# Interface chemistry of a minibinder designed against a HicB family protein

The site on this HicB family protein from Eubacteriales poses a mixed chemical problem: exposed hydrophobic side chains lie among acidic ones, across a helix and neighbouring strands. A binder has to cover the former without stranding the latter away from water or polar partners.

Target sequence: MKNNYTYPAKIKRTVEEIVLEFVDFPNVIAIANSEEGLIEIAQEALALSILDCMDQGKEPPSASVVEEGAVYVHVWLPYYKNMAKEVYVKKTVTIPQWLDILAKENNVNFSACLVKGIKEELGI

Starting binder, 67 residues: NEEEDEGLSPEERERKNMLRLRIRLASRQIEAISEALARGASDPAFDRQVLADLQAQLKDLKRQLAQ

In silico complex, binder last:
């Protein structure tokens, strides 16, 4: 099972919207009003389509080779699988005692804070 | 605590979370197309067809989530 998938797509831009269509998934379209939102939508749509293939017991199609005019969209599939599963792993950490006491008195969720902190460090 | 999904098997929670992701995606695209149509889209016949397909998909996804 591969974790990384890259597929070619073509983009059609108008004043009102940007449409991205995958060559190998003809029913998969990503639509956004701006360039900034388009890639995230395209990645999510692609990942969900690949997962649909797997849920049906099918292999995703082989990526086509497009010589001109394609952008290539890459997804790391475990990211989307983990979002669906919300799988948590145990990590042993230490924090200052004064912070532990204060956090417990305020019913702080240690795991949630750790996840948030790691995401901020990674820029995600 | 994930109280809204409490008592679900891992497989059922995964199914519901996947449906929520698909719903979120369809909703964002519906919003984008609706805004484009409101501003006078260049190809409104295409946009209306894609909008109709997405709306039907969203309705079906919501039905599945309720099961």
């Amino acid at each position: 099972m591969k974790n990384n998938y890259t597929y070619p797509a073509k983009i059609k831009r108008t004043v009102e919207e940007i449409v991205l269509e995958f060559v190998d998934f003809p029913n998969v379209i990503a639509i956004a009003n701006s360039e900034e939102g388009l890639i995230e939508i395209a990645q999510e749509a692609l990942a969900l389509s690949i997962l649909d293939c797997m849920d049906q017991g099918k292999e995703p199609p082989s990526a086509s080779v497009v010589e001109e005019g394609a952008v290539y969209v890459h997804v790391w599939l475990p990211y989307y699988k983990n979002m669906a599963k919300e799988v948590y792993v145990k990590k042993t950490v230490t924090i200052p005692q004064w912070l532990d006491i204060l956090a417990k008195e305020n019913n702080v969720n240690f795991s949630a804070c750790l996840v948030k902190g790691i995401k901020e460090e990674l820029g995600i | 605590n994930e109280e809204e999904d409490e008592g679900l098997s891992p497989e059922e929670r995964e199914r519901k979370n996947m449906l929520r992701l698909r719903i979120r995606l369809a909703s964002r695209q519906i919003e984008a197309i609706s805004e484009a149509l409101a501003r006078g889209a260049s190809d409104p016949a295409f946009d209306r067809q894609v909008l109709a397909d997405l709306q039907a998909q969203l309705k079906d996804l919501k039905r599945q989530l309720a099961q």

The binder lay across the site with two helices. Mutations, all in the binder, were tested on the best design so far, called the parent sequence. Every structure and binding effect below was computed, so each is a plausible estimate rather than a measurement.

## 1. Candidate 1

Arginine 13 to glutamine with arginine 22 to methionine had a strongly negative predicted effect. No reliable pose emerged. Arg13 had only grazed the target, whereas Arg22 had packed on target Leu48 and formed a salt bridge with Asp52, making its loss the likelier cause.

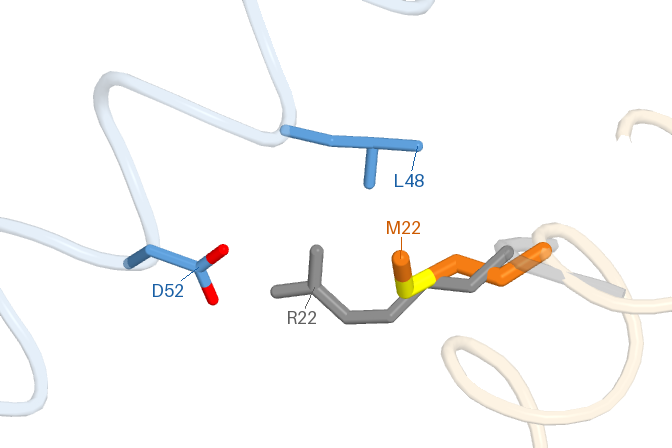
Arginine 22 to methionine, overlaid on the parent pose by Leu48 and Asp52, with the old side chain gray, the new orange and target residues blue. These views use one predicted model apiece and draw its polar contacts as dashes; the text goes by what most predictions agree on, which may be fewer bonds.

## 2. Candidate 2

For arginine 39 to threonine, the predicted effect was negative. Arg39 had hydrogen-bonded to the backbone of target Glu16. Threonine also bonded to that residue, but binder Ser42 stopped doing so, possibly explaining the setback.

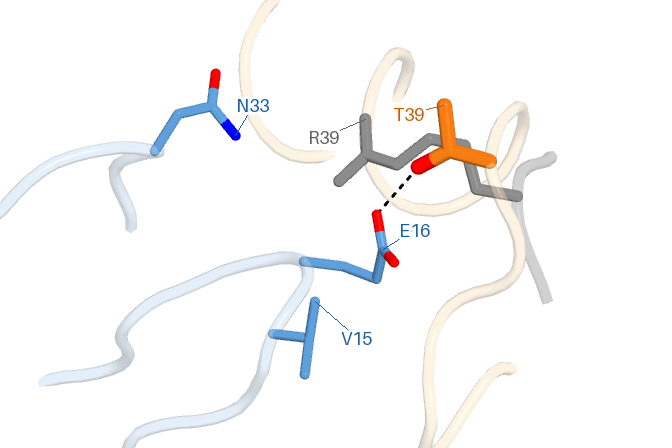
Arginine 39 to threonine, with target Val15, Glu16 and Asn33.

## 3. Candidate 3

Glutamate 35 to lysine and aspartate 53 to glutamine gave a positive predicted effect and were carried forward. Lys35 packed on target Asn33, which glutamate had only brushed; position 53 made no steady contact either way. Binder Arg39 and Ser42 lost their bonds to target Glu16, but shedding negative charge may have suited this acidic surface.

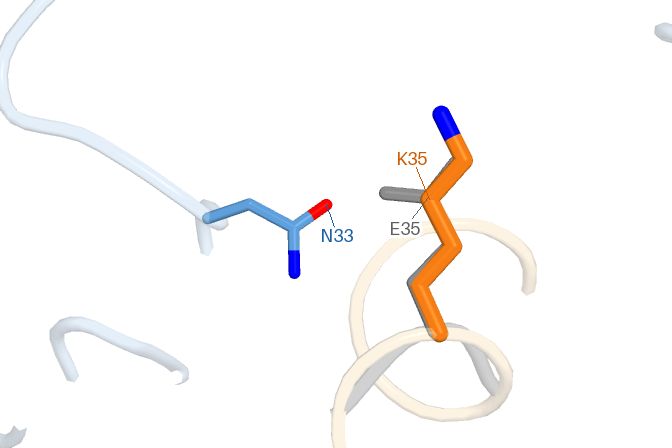
Glutamate 35 to lysine, overlaid on the new pose by target Asn33.

## 4. Candidate 4

Glutamate 2 to aspartate with glutamine 29 to aspartate was strongly negative in the prediction. The binder had no dependable placement. Glu2 had lacked steady contacts, but Gln29 had bonded to the backbone of target Ile31 and packed on Ile41. A shorter, charged side chain probably fitted that partly hydrophobic spot poorly.

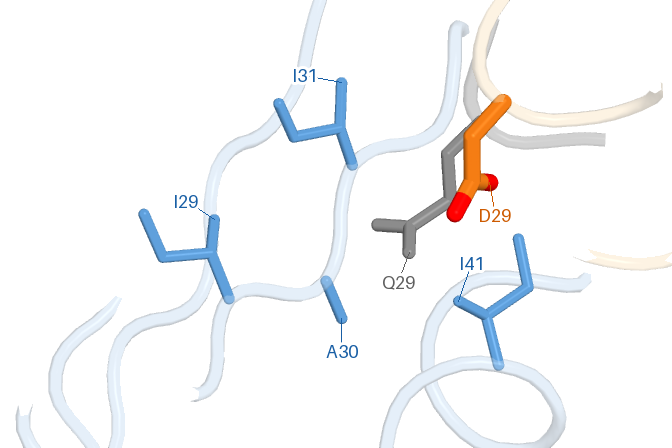
Glutamine 29 to aspartate, overlaid on the parent pose by target Ile31 and Ile41.

## 5. Candidate 5

Phenylalanine 46 to asparagine was predicted to be neutral and was not kept. Packing on target Val19 disappeared, while binder Asn17 gained contact with target Tyr88. The aromatic ring on the second helix appeared dispensable.

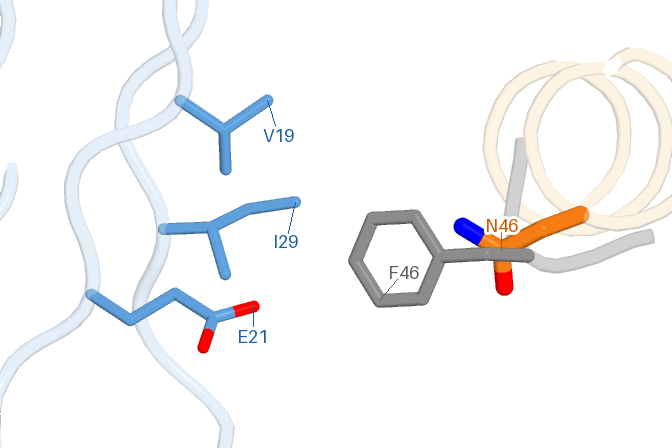
Phenylalanine 46 to asparagine, with target Val19, Glu21 and Ile29.

## 6. Candidate 6

With phenylalanine 46 to leucine and glutamine 57 to histidine, the predicted effect was positive, and both entered the parent sequence. Leu46 left target Val19 and only skimmed Glu21 and Ile29. His57 packed on and hydrogen-bonded to target Asp52, where glutamine had made no steady contact.

The pose shifted: binder Met18 gained target Lys81, and binder Leu21 gained target Leu51 and Tyr80, while binder Glu14 and Asn17 lost interactions around target Ala84. The new hydrogen bond may have helped, but neither mutation was tested alone.

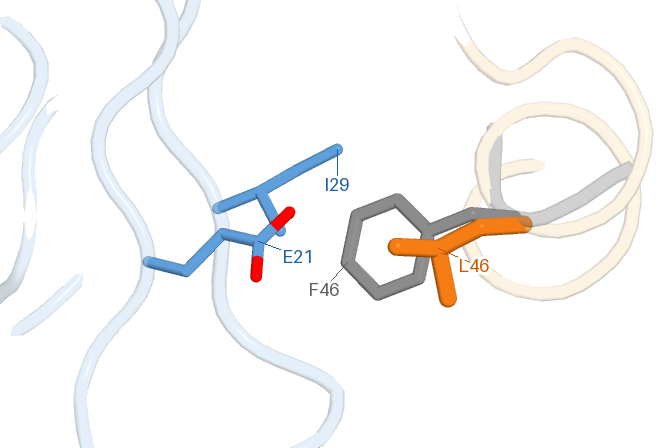
Phenylalanine 46 to leucine, overlaid on the new pose by target Glu21 and Ile29.

## 7. Candidate 7

A strongly negative predicted effect followed arginine 22 to phenylalanine with arginine 28 to tyrosine. The binder took a different pose, with Phe22 on target Ile11 and Gly69 to Val71, and Tyr28 on Ile39 and Glu40. Uncharged rings could not replace the salt bridges from Arg22 to target Asp52 and Asp55, or from Arg28 to target Glu44, which plausibly held the parent in place.

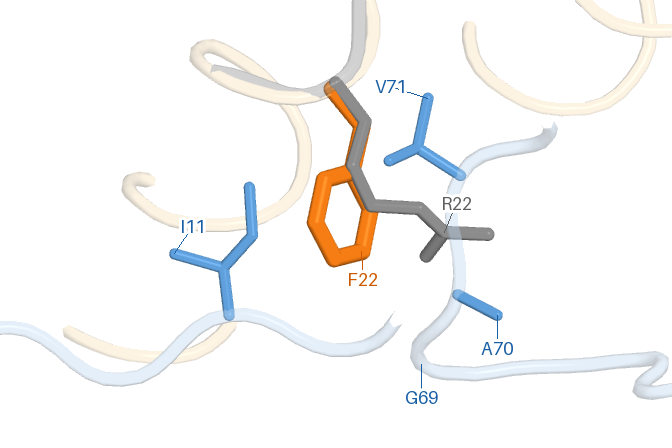
Arginine 22 to phenylalanine, overlaid on the new pose by target Ile11, Gly69, Ala70 and Val71.

## 8. Candidate 8

Isoleucine 33 to leucine plus histidine 57 to asparagine came out negative in the prediction. Leu33, unlike isoleucine, packed on target Ile31, but Asn57 lost target Asp52. The pose shifted, undoing the packing that binder Met18 and Leu21 had gained in candidate 6, consistent with His57 supporting that arrangement.

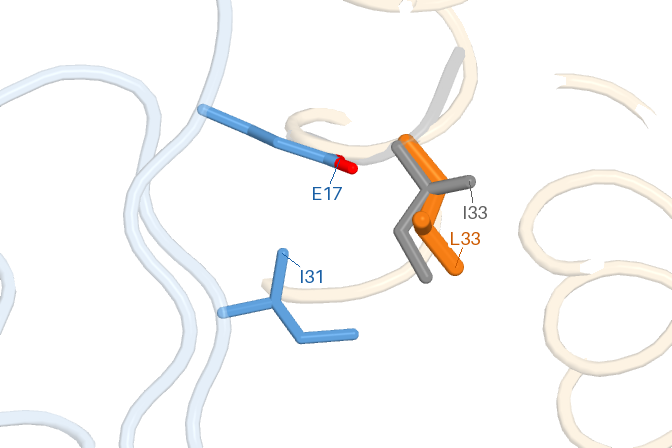
Isoleucine 33 to leucine, overlaid on the new pose by target Glu17 and Ile31.

## 9. Candidate 9

The predicted effect of leucine 25 to threonine with arginine 28 to glutamine was strongly negative. No trustworthy pose was found. Leu25 had rested on target Glu44, Ala47 and Leu48, beside the Arg28 salt bridge; lost hydrophobic bulk, lost charge or both could have been responsible.

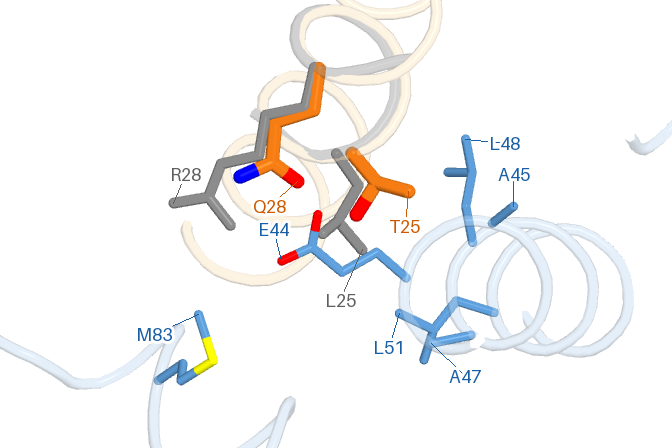
Leucine 25 to threonine and arginine 28 to glutamine, overlaid on the parent pose by target Glu44, Ala47 and Leu48.

## 10. Candidate 10

Alanine 32 to valine had a positive predicted effect and was retained. Alanine had scarcely reached target Ile31, whereas valine packed on both Ile31 and Ile41, its extra methyl groups apparently filling a hydrophobic gap. Binder Ile33 also settled on target Ile31, and binder Ser42 on target Glu17.

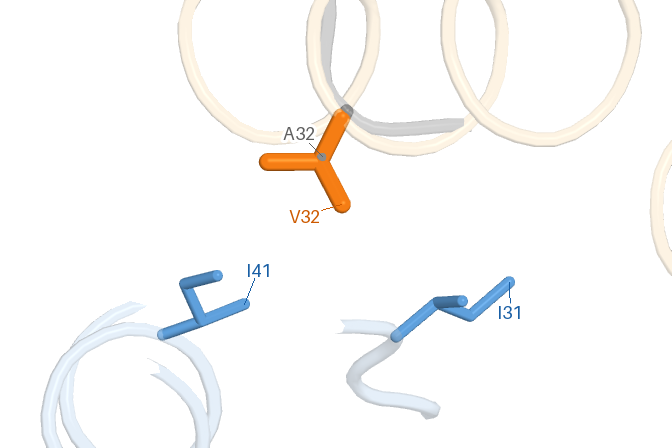
Alanine 32 to valine, with target Ile31 and Ile41.

## 11. Candidate 11

For arginine 22 to histidine with arginine 24 to histidine, the predicted effect was strongly negative. The placement became uncertain. Arg24 had been peripheral, so the likelier cause lay at position 22, where a short, mostly neutral histidine would struggle to bridge target Asp52 and Asp55.

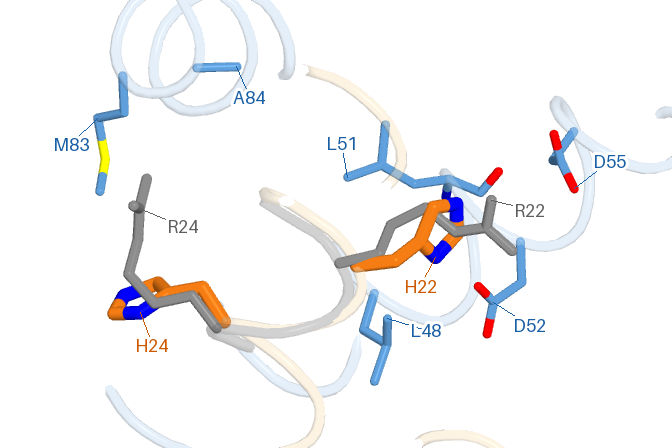
Arginines 22 and 24 to histidine, overlaid on the parent pose by target Asp52, Asp55, Met83 and Ala84.

## 12. Candidate 12

Leucine 25 to histidine and arginine 28 to glutamine produced a strongly negative predicted effect. In a shifted pose, His25 packed on target Ile41 and Glu44 but left Ala47 and Leu48, and Gln28 merely brushed target Asn109. Losing the Glu44 salt bridge and the leucine packing probably mattered, though their shares could not be separated.

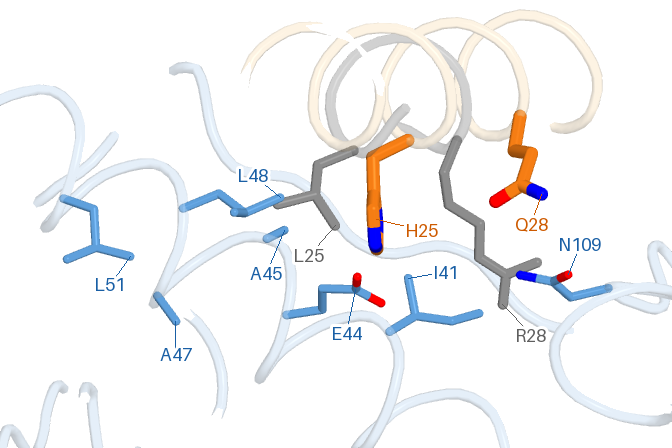
Leucine 25 to histidine and arginine 28 to glutamine, with target Ile41, Glu44, Leu48 and Asn109.

## 13. Candidate 13

Asparagine 17 to glutamine with arginine 20 to lysine was neutral in the prediction, and the parent sequence stood. Position 17 loosened its contact with target Ala84, and position 20 had no steady partner before or after, suggesting a tolerant edge.

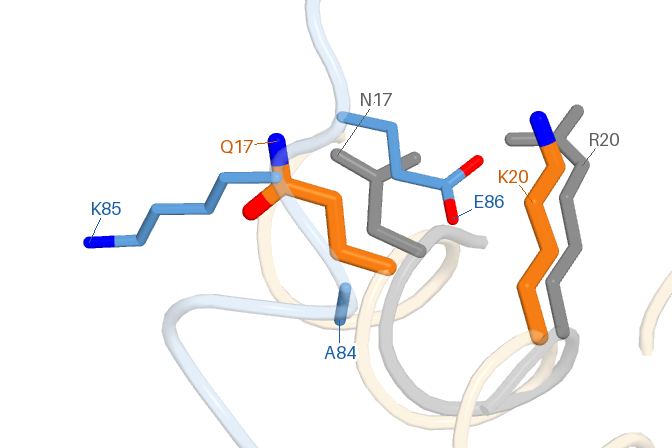
Asparagine 17 to glutamine and arginine 20 to lysine, with target Ala84, Lys85 and Glu86.

## 14. Candidate 14

Arginine 22 to lysine with alanine 41 to lysine had a negative predicted effect. Lys22 kept the salt bridges to target Asp52 and Asp55 but lost packing on Leu51. Lys41 pressed on target Glu17, which gained a salt bridge from binder Arg39 but lost its hydrogen bonds to binder Ser42. Either mutation could have been at fault, although retaining charge at position 22 may have limited the damage.

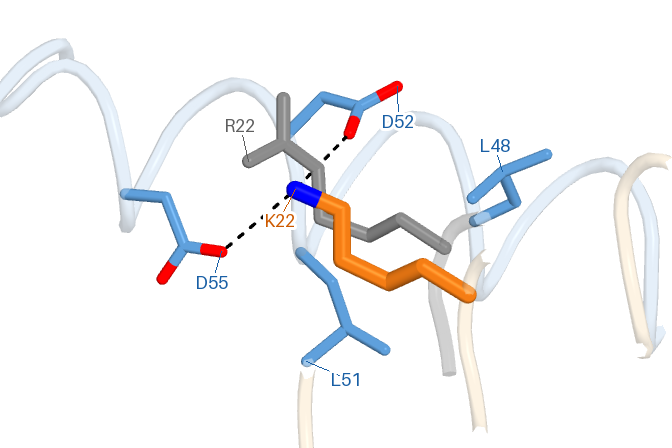
Arginine 22 to lysine, with target Leu48, Leu51, Asp52 and Asp55.

## 15. Candidate 15

The predicted effect was negligible for arginine 24 to methionine with glutamine 64 to isoleucine, and neither was kept. Position 24 still only grazed target Met83, and position 64 lost a faint contact with target Asp55. Neither hydrophobic replacement found firm packing.

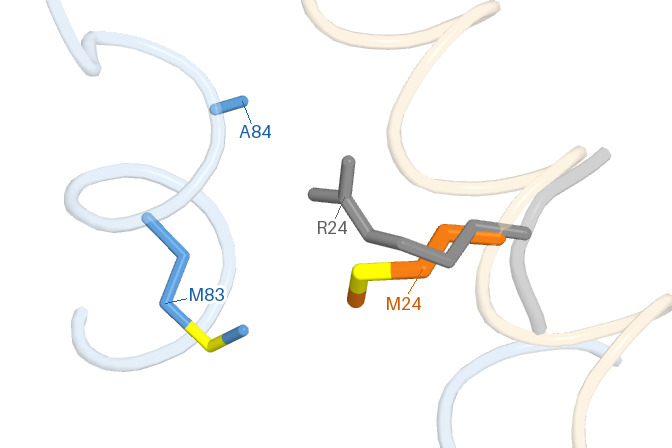
Arginine 24 to methionine, with target Met83 and Ala84.

## 16. Candidate 16

Alanine 26 to methionine plus leucine 54 to glutamine was strongly negative in the prediction. Met26 packed on target Leu48, which both original residues had lightly touched, while Gln54 made no steady contact. Binder Arg22, Ile33 and Ser42 each lost interactions. Crowding or weaker packing between the binder's helices may have contributed, but the contacts did not settle the cause.

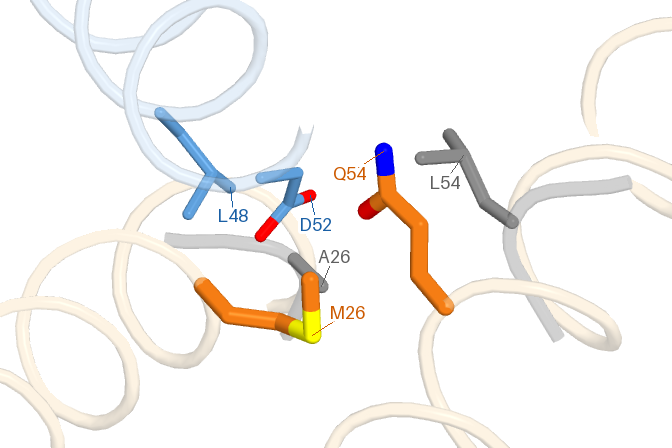
Alanine 26 to methionine and leucine 54 to glutamine, with target Leu48 and Asp52.

## 17. Candidate 17

Methionine 18 to asparagine proved neutral in the prediction and was set aside. Packing on target Leu51 and Lys81 gave way to faint contacts with Leu51 and Asp55, so the methionine apparently contributed little.

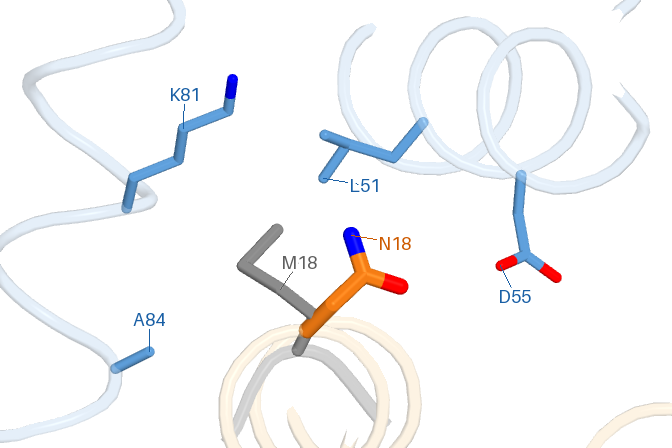
Methionine 18 to asparagine, with target Leu51, Asp55 and Lys81.

## 18. Candidate 18

Leucine 21 to isoleucine also had a neutral predicted effect, leaving the parent sequence unchanged. Isoleucine kept target Ala84 but lost Leu51 and Tyr80, suggesting that exact shape mattered little here.

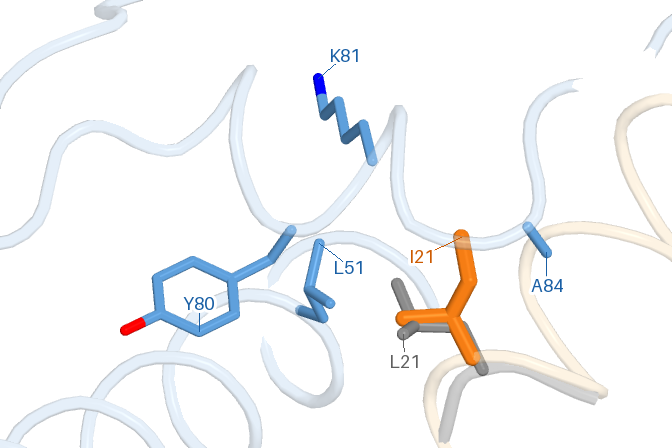
Leucine 21 to isoleucine, with target Leu51, Tyr80 and Ala84.

## What the predictions favored

Candidate 10 was the best design, with a confidently modelled interface and a strongly positive predicted effect relative to the start. It carried Val32, Lys35, Leu46, Gln53 and His57.

Final sequence: NEEEDEGLSPEERERKNMLRLRIRLASRQIEVISKALARGASDPALDRQVLAQLQAHLKDLKRQLAQ

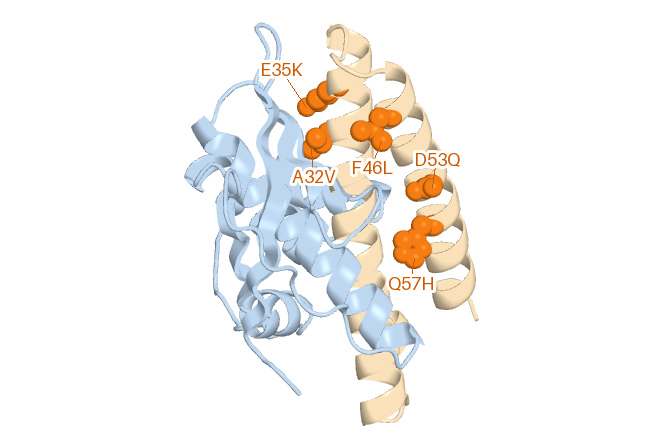
The final complex, with the target pale blue, the binder pale orange and side chains changed from the start as orange spheres.

The predictions favored long cationic side chains facing the target's acidic helix: binder Arg22 at Asp52 and Asp55, and binder Arg28 at Glu44. Between them, binder Leu25 supplied aliphatic packing on target Ala47 and Leu48. These assignments were inferred from paired mutations; the clearest isolated gain was a compact hydrophobic residue, binder Val32, against target Ile31 and Ile41.

Hydrogen-bonding side chains completed the interface, with binder His57 at target Asp52, Gln53 at target Asn27 and Ser42 at target Glu17. Binder positions 17, 18, 20, 21, 24, 46 and 64 tolerated the substitutions tried. The predictions argued against removing charge at 22 or 28, placing polar residues at 25 or aspartate at 29, and combining a bulkier residue at 26 with a polar one at 54.